Point mutations in a nanobody designed against a YdhG-like domain-containing protein

A loop glutamine, flanked by a tyrosine and a leucine, is the landmark of this site on the target, a YdhG-like domain-containing protein from Spirochaetota. The binder is a nanobody (VHH) of 118 residues. All structures and binding outcomes here are in silico predictions, not measurements.

Target sequence, possibly one domain of the protein: MKVEIQHYISQFPENIQQKLLRIREILYEEVPDADEAIKYQLPTIIWHGNLIHYGAFKNHIGIYPSPNVLEQLKEEIKEYTTSKGAIQFNNVKELPEDLIRKIVIMRKIEKTEEINKSKV

Starting nanobody: QVKLEESGGGLVQAGGSLRLSCAASGSTDSLYTMGWFRQAPGKEREFVADISLDTGRTYYADSVKGRFTIYRDNYKNTVYLQMNSLKPEDTAVYYCNAVEEDDLEQYWGQGTQVTVSS

A model of the two together, with the target as the first chain:
């Protein structure tokens, strides 16, 4: 884990730190060759550019995959607070780990398709 | 909409100092970070520094650590970049940047020129 990511995570209460670490673990399980950095003050998975941002806010954890991924999942994410390109997970509930993993898989597929189109 | 207005650029000799200011106005309630990027002629825009509007945490590019300090005025939606020990390599247009929390959308100022003569 890069020092800057460790410093970011360490600023939060223990329960939020464990959620952030679990999200990071899921991300690396699906994208094991990814790099990581802080972008926009947020932990960011880098795989052929910025893949996913994640981080903690006052009352939720946010994950930022893409507008297209969230649109494709719109029925599955109805109960969550969302914006165009972000989904929020309330701090008082357990992480929906299966949903998060699906989001990561779909975002990786989307990035792969973007790469293939740019080879034309 | 968010508007960003930079000031404080100019010409300075190497070893000198400048302070840049950026004031945010408009729909500022969702802003998460404010900061600075720079672009020298023929180069890509590069990150310089930013500050969290929630926590005050700062990040710096390696090339400016120890020389530049970012800070904010809590009451004015204004951030400052104190640039000390300036080098000719710091010559660039400096852009204020703000990022909103909801979608990480970015807002940009028009830029202010910083020129460091040897």
């Amino acid at each position: 884990m890069k020092v800057e990511i460790q410093h970011y995570i360490s600023q939060f209460p223990e329960n939020i730190q464990q959620k952030l670490l679990r999200i990071r673990e899921i991300l690396y399980e699906e994208v094991p060759d990814a790099d990581e950095a802080i972008k926009y003050q947020l932990p960011t998975i880098i795989w052929h550019g910025n893949l996913i941002h994640y981080g903690a806010f006052k009352n939720h954890i946010g994950i930022y995959p893409s507008p297209n991924v969230l649109e494709q999942l719109k029925e599955e994410i109805k109960e969550y607070t969302t914006s165009k390109g972000a989904i929020q997970f309330n701090n008082v509930k357990e992480l929906p780990e299966d949903l998060i993993r699906k989001i990561v898989i779909m975002r990786k597929i989307e990035k792969t398709e973007e790469i293939n189109k740019s080879k034309v | 909409q968010v508007k960003l207005e930079e000031s404080g650029g100019g010409l300075v000799q190497a070893g000198g100092s400048l302070r840049l200011s950026c004031a945010a106005s408009g729909s500022t309630d969702s802003l998460y970070t404010m900061g600075w990027f720079r672009q020298a002629p023929g180069k890509e825009r590069e990150f310089v520094a930013d500050i969290s509007l929630d926590t005050g945490r700062t990040y710096y590019a390696d090339s400016v650590k120890g020389r530049f300090t970012i800070y904010r005025d809590n009451y004015k939606n204004t951030v400052y970049l104190q640039m000390n020990s300036l080098k000719p390599e710091d010559t660039a247009v400096y852009y204020c940047n703000a990022v909103e929390e909801d979608d990480l959308e970015q807002y940009w100022g028009q830029g202010t020129q910083v020129t460091v003569s040897s």

Numbering is sequential along each chain and follows no antibody scheme. In the starting model, the binder's CDR1 and CDR2 loops gather around target Gln41, while CDR3 meets target Tyr40, Leu42, His53, Phe57, Tyr64 and the loop from Ser83 to Gly85. Each mutant is made from, and compared with, the best design so far, called the incumbent.

(1) With Asp102→Leu in CDR3, the binder is predicted to roughly match the incumbent. Position 102 hydrogen-bonds to target Ser83 through its backbone, and leucine does so just as aspartate does. A main-chain contact plausibly cares little whether the side chain is charged or hydrophobic. Asp102 is retained.

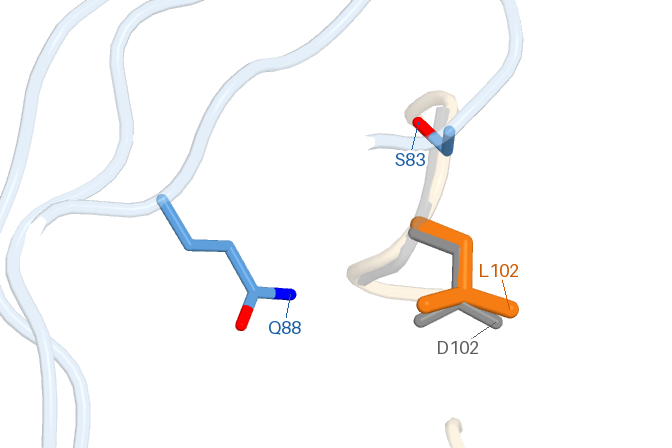
Binder Asp102→Leu beside target Ser83 and Gln88, with the old side chain in gray, the new one in orange and target residues in blue. Each close-up shows one of several predicted models, with close polar atoms joined by dashes; some don't hold up in repeat predictions, and the text doesn't count them.

(2) The CDR2 mutant Tyr59→Gly is classified as about neutral for predicted affinity. The tyrosine rests against target Ile38 and Gln41, whereas glycine, lacking a side chain, only grazes Gln41. That packing therefore seems to contribute little in the starting design. The mutation is not carried forward.

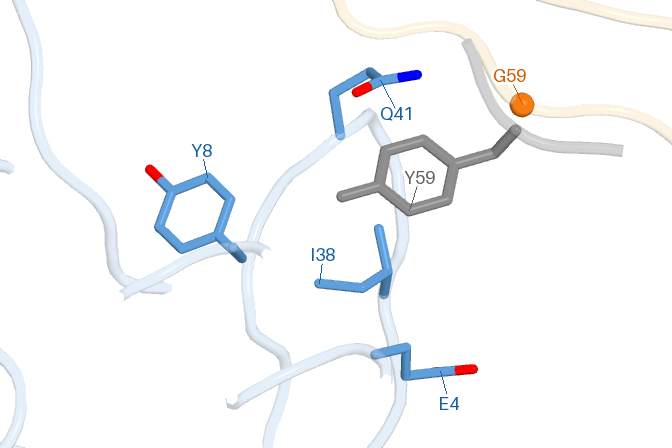
Binder Tyr59→Gly with target Glu4, Tyr8, Ile38 and Gln41.

(3) Given Val99→Ile in CDR3, binding is expected to be essentially unaltered. Both of these branched hydrophobic residues lie against target Tyr40, and the extra carbon of isoleucine finds no new partner. Val99 stays.

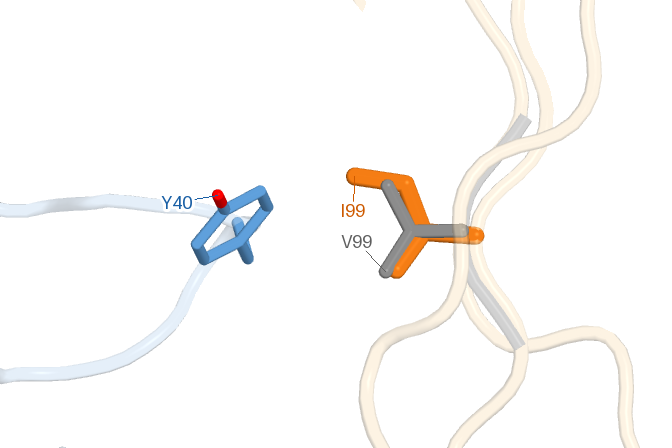
Binder Val99→Ile with target Tyr40.

(4) With Thr58→Ala in CDR2, the binder is modelled as about level with the incumbent. Either residue makes only glancing contact with target Gln41, so trimming away the threonine's hydroxyl and methyl groups probably takes little from the interface. The starting design remains the incumbent.

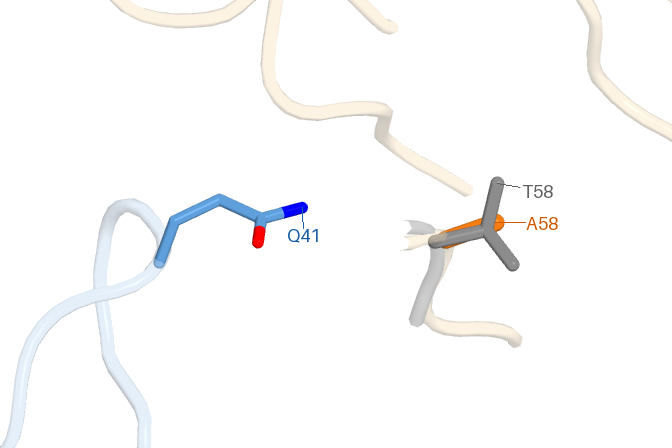
Binder Thr58→Ala with target Gln41.

(5) The CDR1 mutant Thr33→Glu is predicted to be affinity-reducing. Threonine and glutamate both sit against target Gln41, so the contacts alone do not explain the loss. One possibility is that a longer, charged side chain is costly to shield from water where it gains no hydrogen bond to the target. The mutation is discarded.

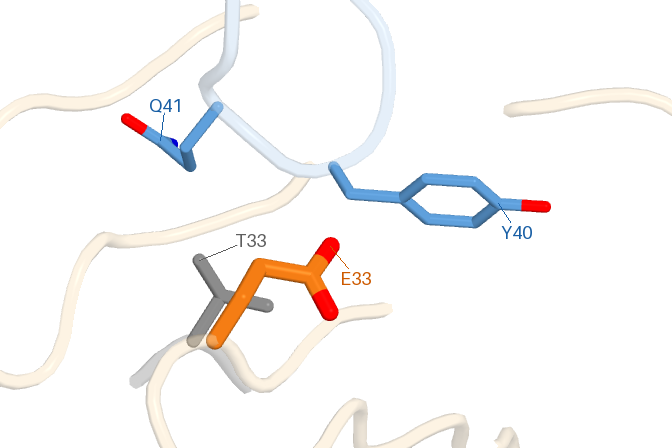
Binder Thr33→Glu with target Tyr40 and Gln41.

(6) Given Ser52→Tyr in CDR2, the model expects improved binding. Serine scarcely reaches target Gln41, while tyrosine lies against target Tyr8, Gln11 and Gln41 and hydrogen-bonds to the Gln41 backbone. A large ring with a polar tip appears to fill space that serine leaves empty, bridging the target's Gln41 loop and its N-terminal helix. Nearby contacts shift too. Binder Thr55 gains packing and a hydrogen bond with target Gln11, and binder Tyr32 moves its hydrogen bond from the backbone of target Gln41 to that of Tyr40. Target Gln41 also loses its packing with binder Asp50 and its hydrogen bond to the backbone of binder Arg57. The gain may reflect this whole rearrangement, and the mutant becomes the incumbent.

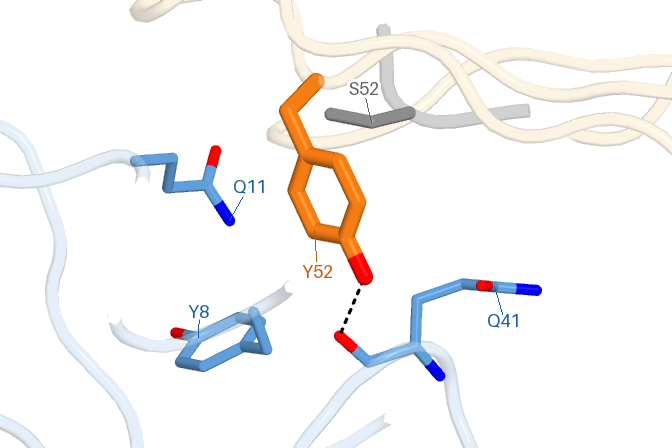
Binder Ser52→Tyr with target Tyr8, Gln11 and Gln41.

(7) With Glu101→Tyr in CDR3, the binder is predicted to outbind the incumbent. Glutamate contacts target Phe57 and uses its own backbone to hydrogen-bond to target Tyr64. Tyrosine preserves these interactions and also reaches target His60. An aromatic ring probably complements the neighbouring phenylalanine and histidine rings better than a flexible acid does. Tyr101 is carried forward with Tyr52.

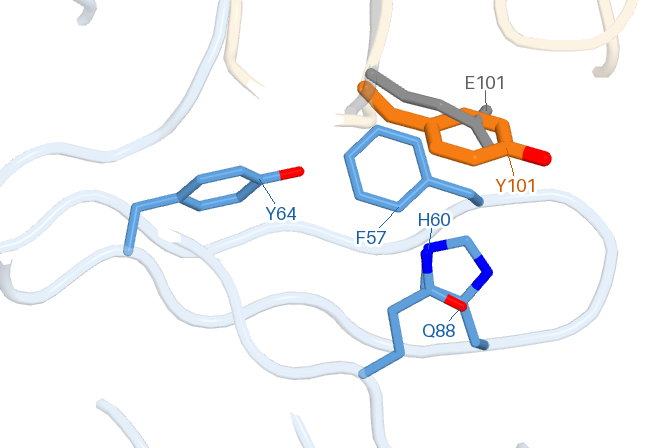
Binder Glu101→Tyr with target Phe57, His60, Tyr64 and Gln88.

(8) The CDR3 mutant Leu104→Phe is classified as sharply reducing predicted affinity. In the incumbent, the leucine nestles among target Tyr40, Leu42, His53 and Tyr64. With phenylalanine the model cannot place the binder reliably, so there are no new contacts to interpret. This largely aromatic pocket may be too tight for a bigger, rigid ring, however hydrophobic. Leu104 is kept.

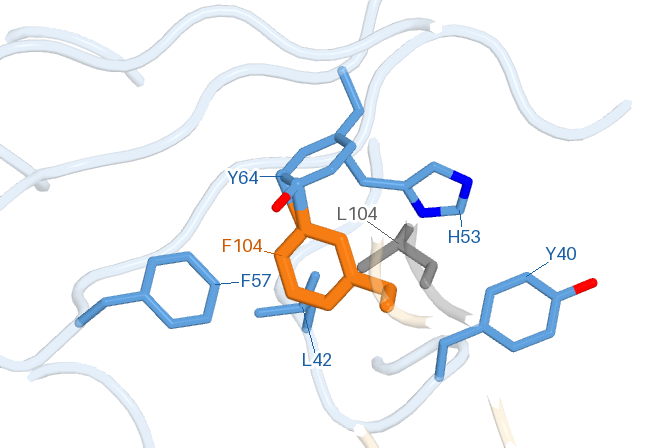
Binder Leu104→Phe with target Tyr40, Leu42, His53, Phe57 and Tyr64.

(9) Given Tyr101→Arg in CDR3, binding is expected to be greatly diminished. Arginine keeps the contact with target Phe57 and the main-chain hydrogen bond to target Tyr64 but, like the original glutamate, misses target His60. Residues of either charge thus fall short of tyrosine, which suggests a preference for a neutral ring, though the lost contact may not account for the full drop. Tyr101 stays.

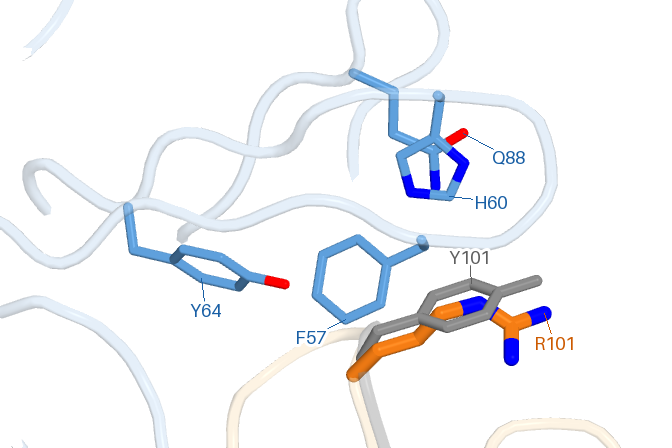
Binder Tyr101→Arg with target Phe57, His60, Tyr64 and Gln88.

(10) With Thr33→Val in CDR1, the binder is computed to bind more tightly than the incumbent. Both residues lean on target Gln41, so no new contact explains the gain. Valine has nearly the shape of threonine, with a methyl in place of the hydroxyl. Taken with the poorer result for glutamate, this suggests that the position favors a compact, nonpolar side chain, even though its partner is polar. Val33 joins Tyr52 and Tyr101 in the incumbent.

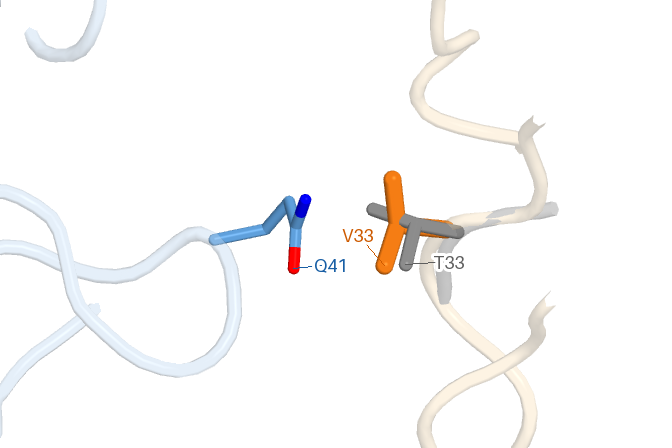
Binder Thr33→Val with target Gln41.

(11) The CDR2 mutant Asp50→Gln is predicted to be roughly affinity-neutral. Aspartate hydrogen-bonds to target Gln41, whereas the longer, uncharged glutamine merely brushes it. Either that bond is worth little or removing the charge offsets its loss. Asp50 is retained.

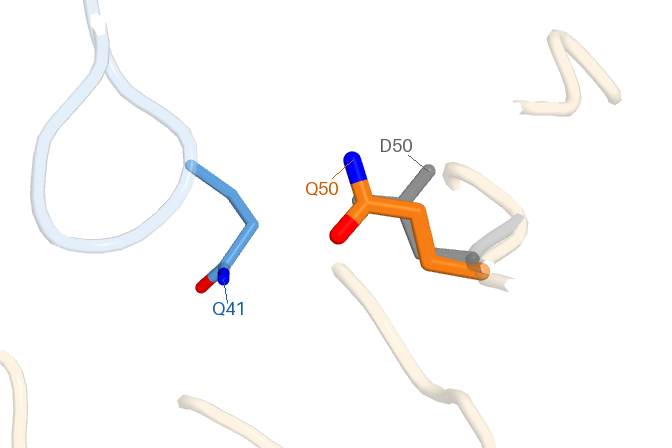
Binder Asp50→Gln with target Gln41.

(12) Given Leu104→Phe again, now alongside Val33, the model expects much weaker binding. Leucine still occupies the pocket formed by target Tyr40, Leu42, His53 and Tyr64, and the phenylalanine mutant again yields no trustworthy arrangement of the complex. The change in CDR1 apparently does nothing to ease this constraint on CDR3. The incumbent stands.

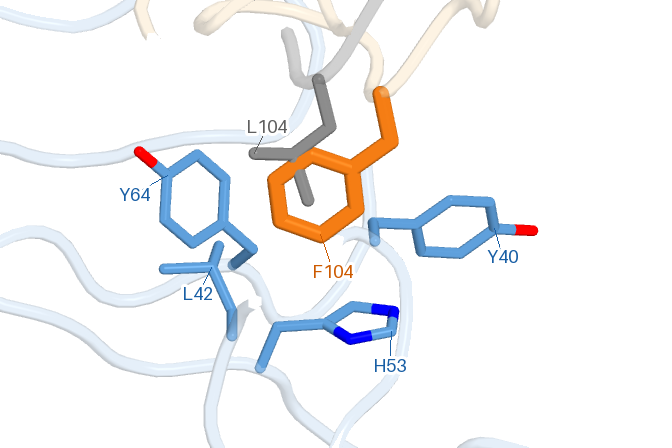
Binder Leu104→Phe with target Tyr40, Leu42, His53 and Tyr64.

(13) With Leu104→Trp in place, the binder is predicted to underperform the incumbent by a wide margin. The leucine's fit against target Tyr40, Leu42, His53 and Tyr64 gives way to a complex too uncertain to read. Tryptophan is bulkier still than phenylalanine, so the result is consistent with a pocket of limited room. The mutation is dropped.

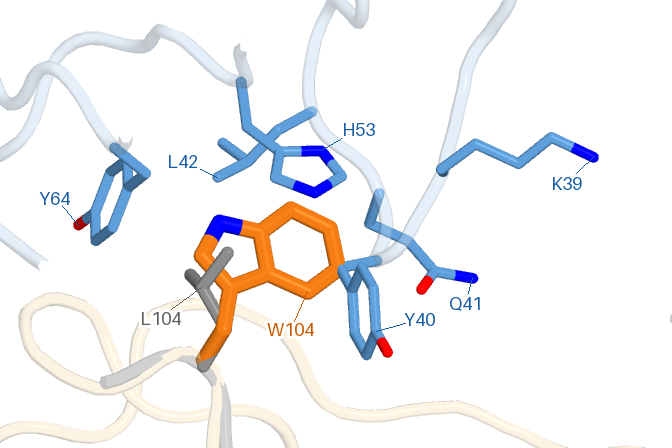
Binder Leu104→Trp, laid onto the earlier design's pose, with target Tyr40, Leu42, His53 and Tyr64 among the residues drawn.

(14) The mutant Leu104→Arg is modelled as strongly affinity-reducing. No dependable binding position emerges to compare with the leucine's contacts in the pocket. Arginine would bring both extra length and a positive charge into mostly nonpolar surroundings. Since phenylalanine, tryptophan and arginine are all larger than leucine, size is a plausible common cause. Leu104 remains.

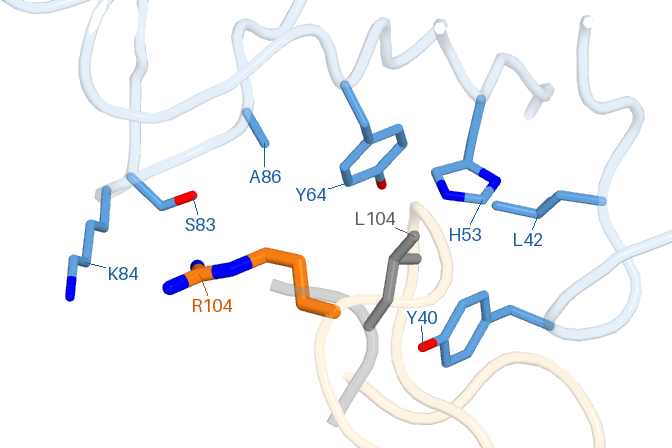
Binder Leu104→Arg, laid onto the earlier design's pose, with target Tyr40, Leu42, His53, Tyr64, Ser83, Lys84 and Ala86.

(15) Given Arg57→Ser in CDR2, binding is expected to be severely diminished. In the incumbent, the arginine engages the target's N-terminal helix, hydrogen-bonding to Ser10 and to the backbone of His7 while lying along Gln11. Serine keeps only the Gln11 contact. It is probably too short to reach the partners available to arginine's guanidinium group. Arg57 is kept.

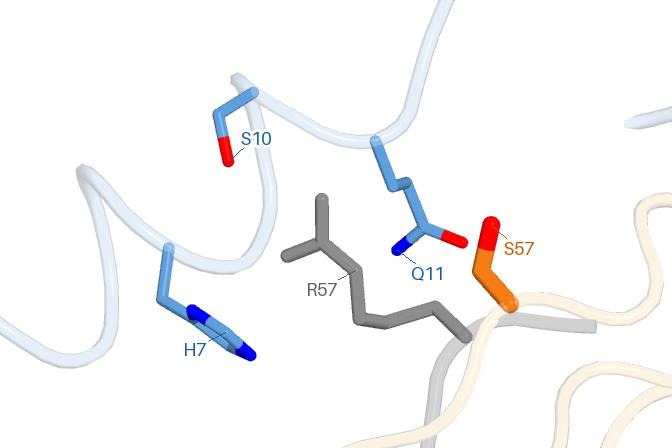
Binder Arg57→Ser with target His7, Ser10 and Gln11.

(16) With Asp50→Glu in CDR2, predicted binding falls far below that of the incumbent. Glutamate gives up the hydrogen bond to target Gln41 and hardly meets that residue, and binder Tyr59 loses a hydrogen bond that it now makes to the backbone of target Tyr8. Losing the Gln41 bond is unlikely to be the whole cause, because glutamine loses it with little effect. As the shorter acid and the equally long amide are both tolerated, the likelier problem is a negative charge held farther out, where it may disturb its neighbours. Asp50 stays.

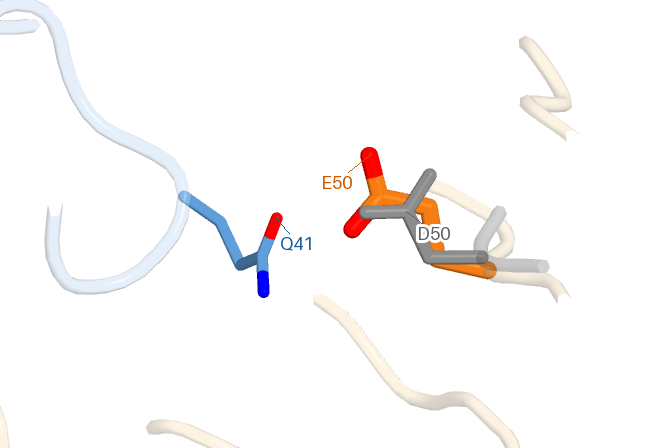
Binder Asp50→Glu with target Gln41.

(17) The CDR2 mutant Arg57→Gln is classified as greatly reducing predicted affinity. Like serine, glutamine stays against target Gln11 but forfeits the hydrogen bonds to target Ser10 and the His7 backbone. Binder Tyr52 also loses its packing with target Gln11. Even a fairly long hydrogen-bond donor does not substitute, which points to arginine's reach or its charged tip as the useful feature. The mutation is discarded.

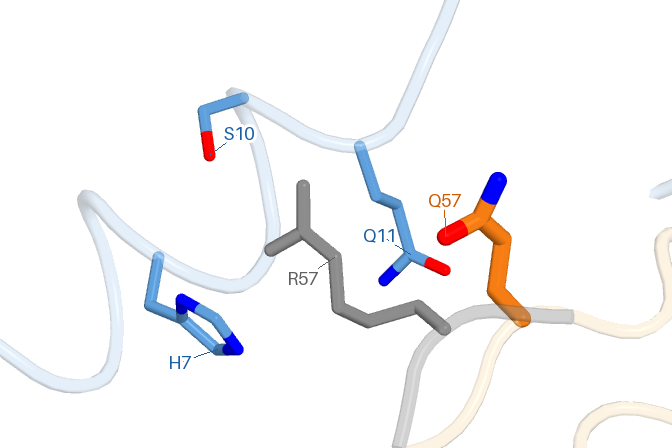
Binder Arg57→Gln with target His7, Ser10 and Gln11.

The best design overall is mutant 10, which carries Thr33→Val, Ser52→Tyr and Glu101→Tyr. It is predicted to bind far better than the starting nanobody, and its interface is modelled with confidence.

Final nanobody: QVKLEESGGGLVQAGGSLRLSCAASGSTDSLYVMGWFRQAPGKEREFVADIYLDTGRTYYADSVKGRFTIYRDNYKNTVYLQMNSLKPEDTAVYYCNAVEYDDLEQYWGQGTQVTVSS

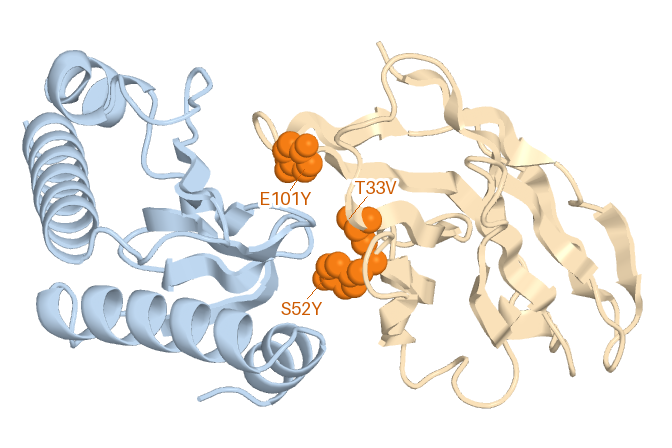
The whole final complex, with the target in pale blue, the binder in pale orange and the side chains that differ from the start as orange spheres.

Around target Gln41 and the adjacent helix, the predictions favor a compact nonpolar valine at binder position 33, a tyrosine at 52 to span loop and helix, and an arginine at 57 to hydrogen-bond to target His7 and Ser10. In CDR3 they favor a tyrosine at 101, against target Phe57 and His60, and a leucine at 104, in the pocket of target Tyr40, Leu42, His53 and Tyr64. Binder Tyr32, Asp54, Thr55, Asp103 and Gln106 also contact the target in the final model, but their side-chain preferences are untested.

The mutations tried at binder positions 58, 59, 99 and 102 make little predicted difference, although all are tested in the starting design, before Tyr59 takes up its contacts with the target helix. Position 50 accepts aspartate or glutamine. The predictions disfavor glutamate at 33 or 50, shorter neutral residues at 57, a charged residue in place of the ring at 101, and larger aromatic or charged side chains at 104.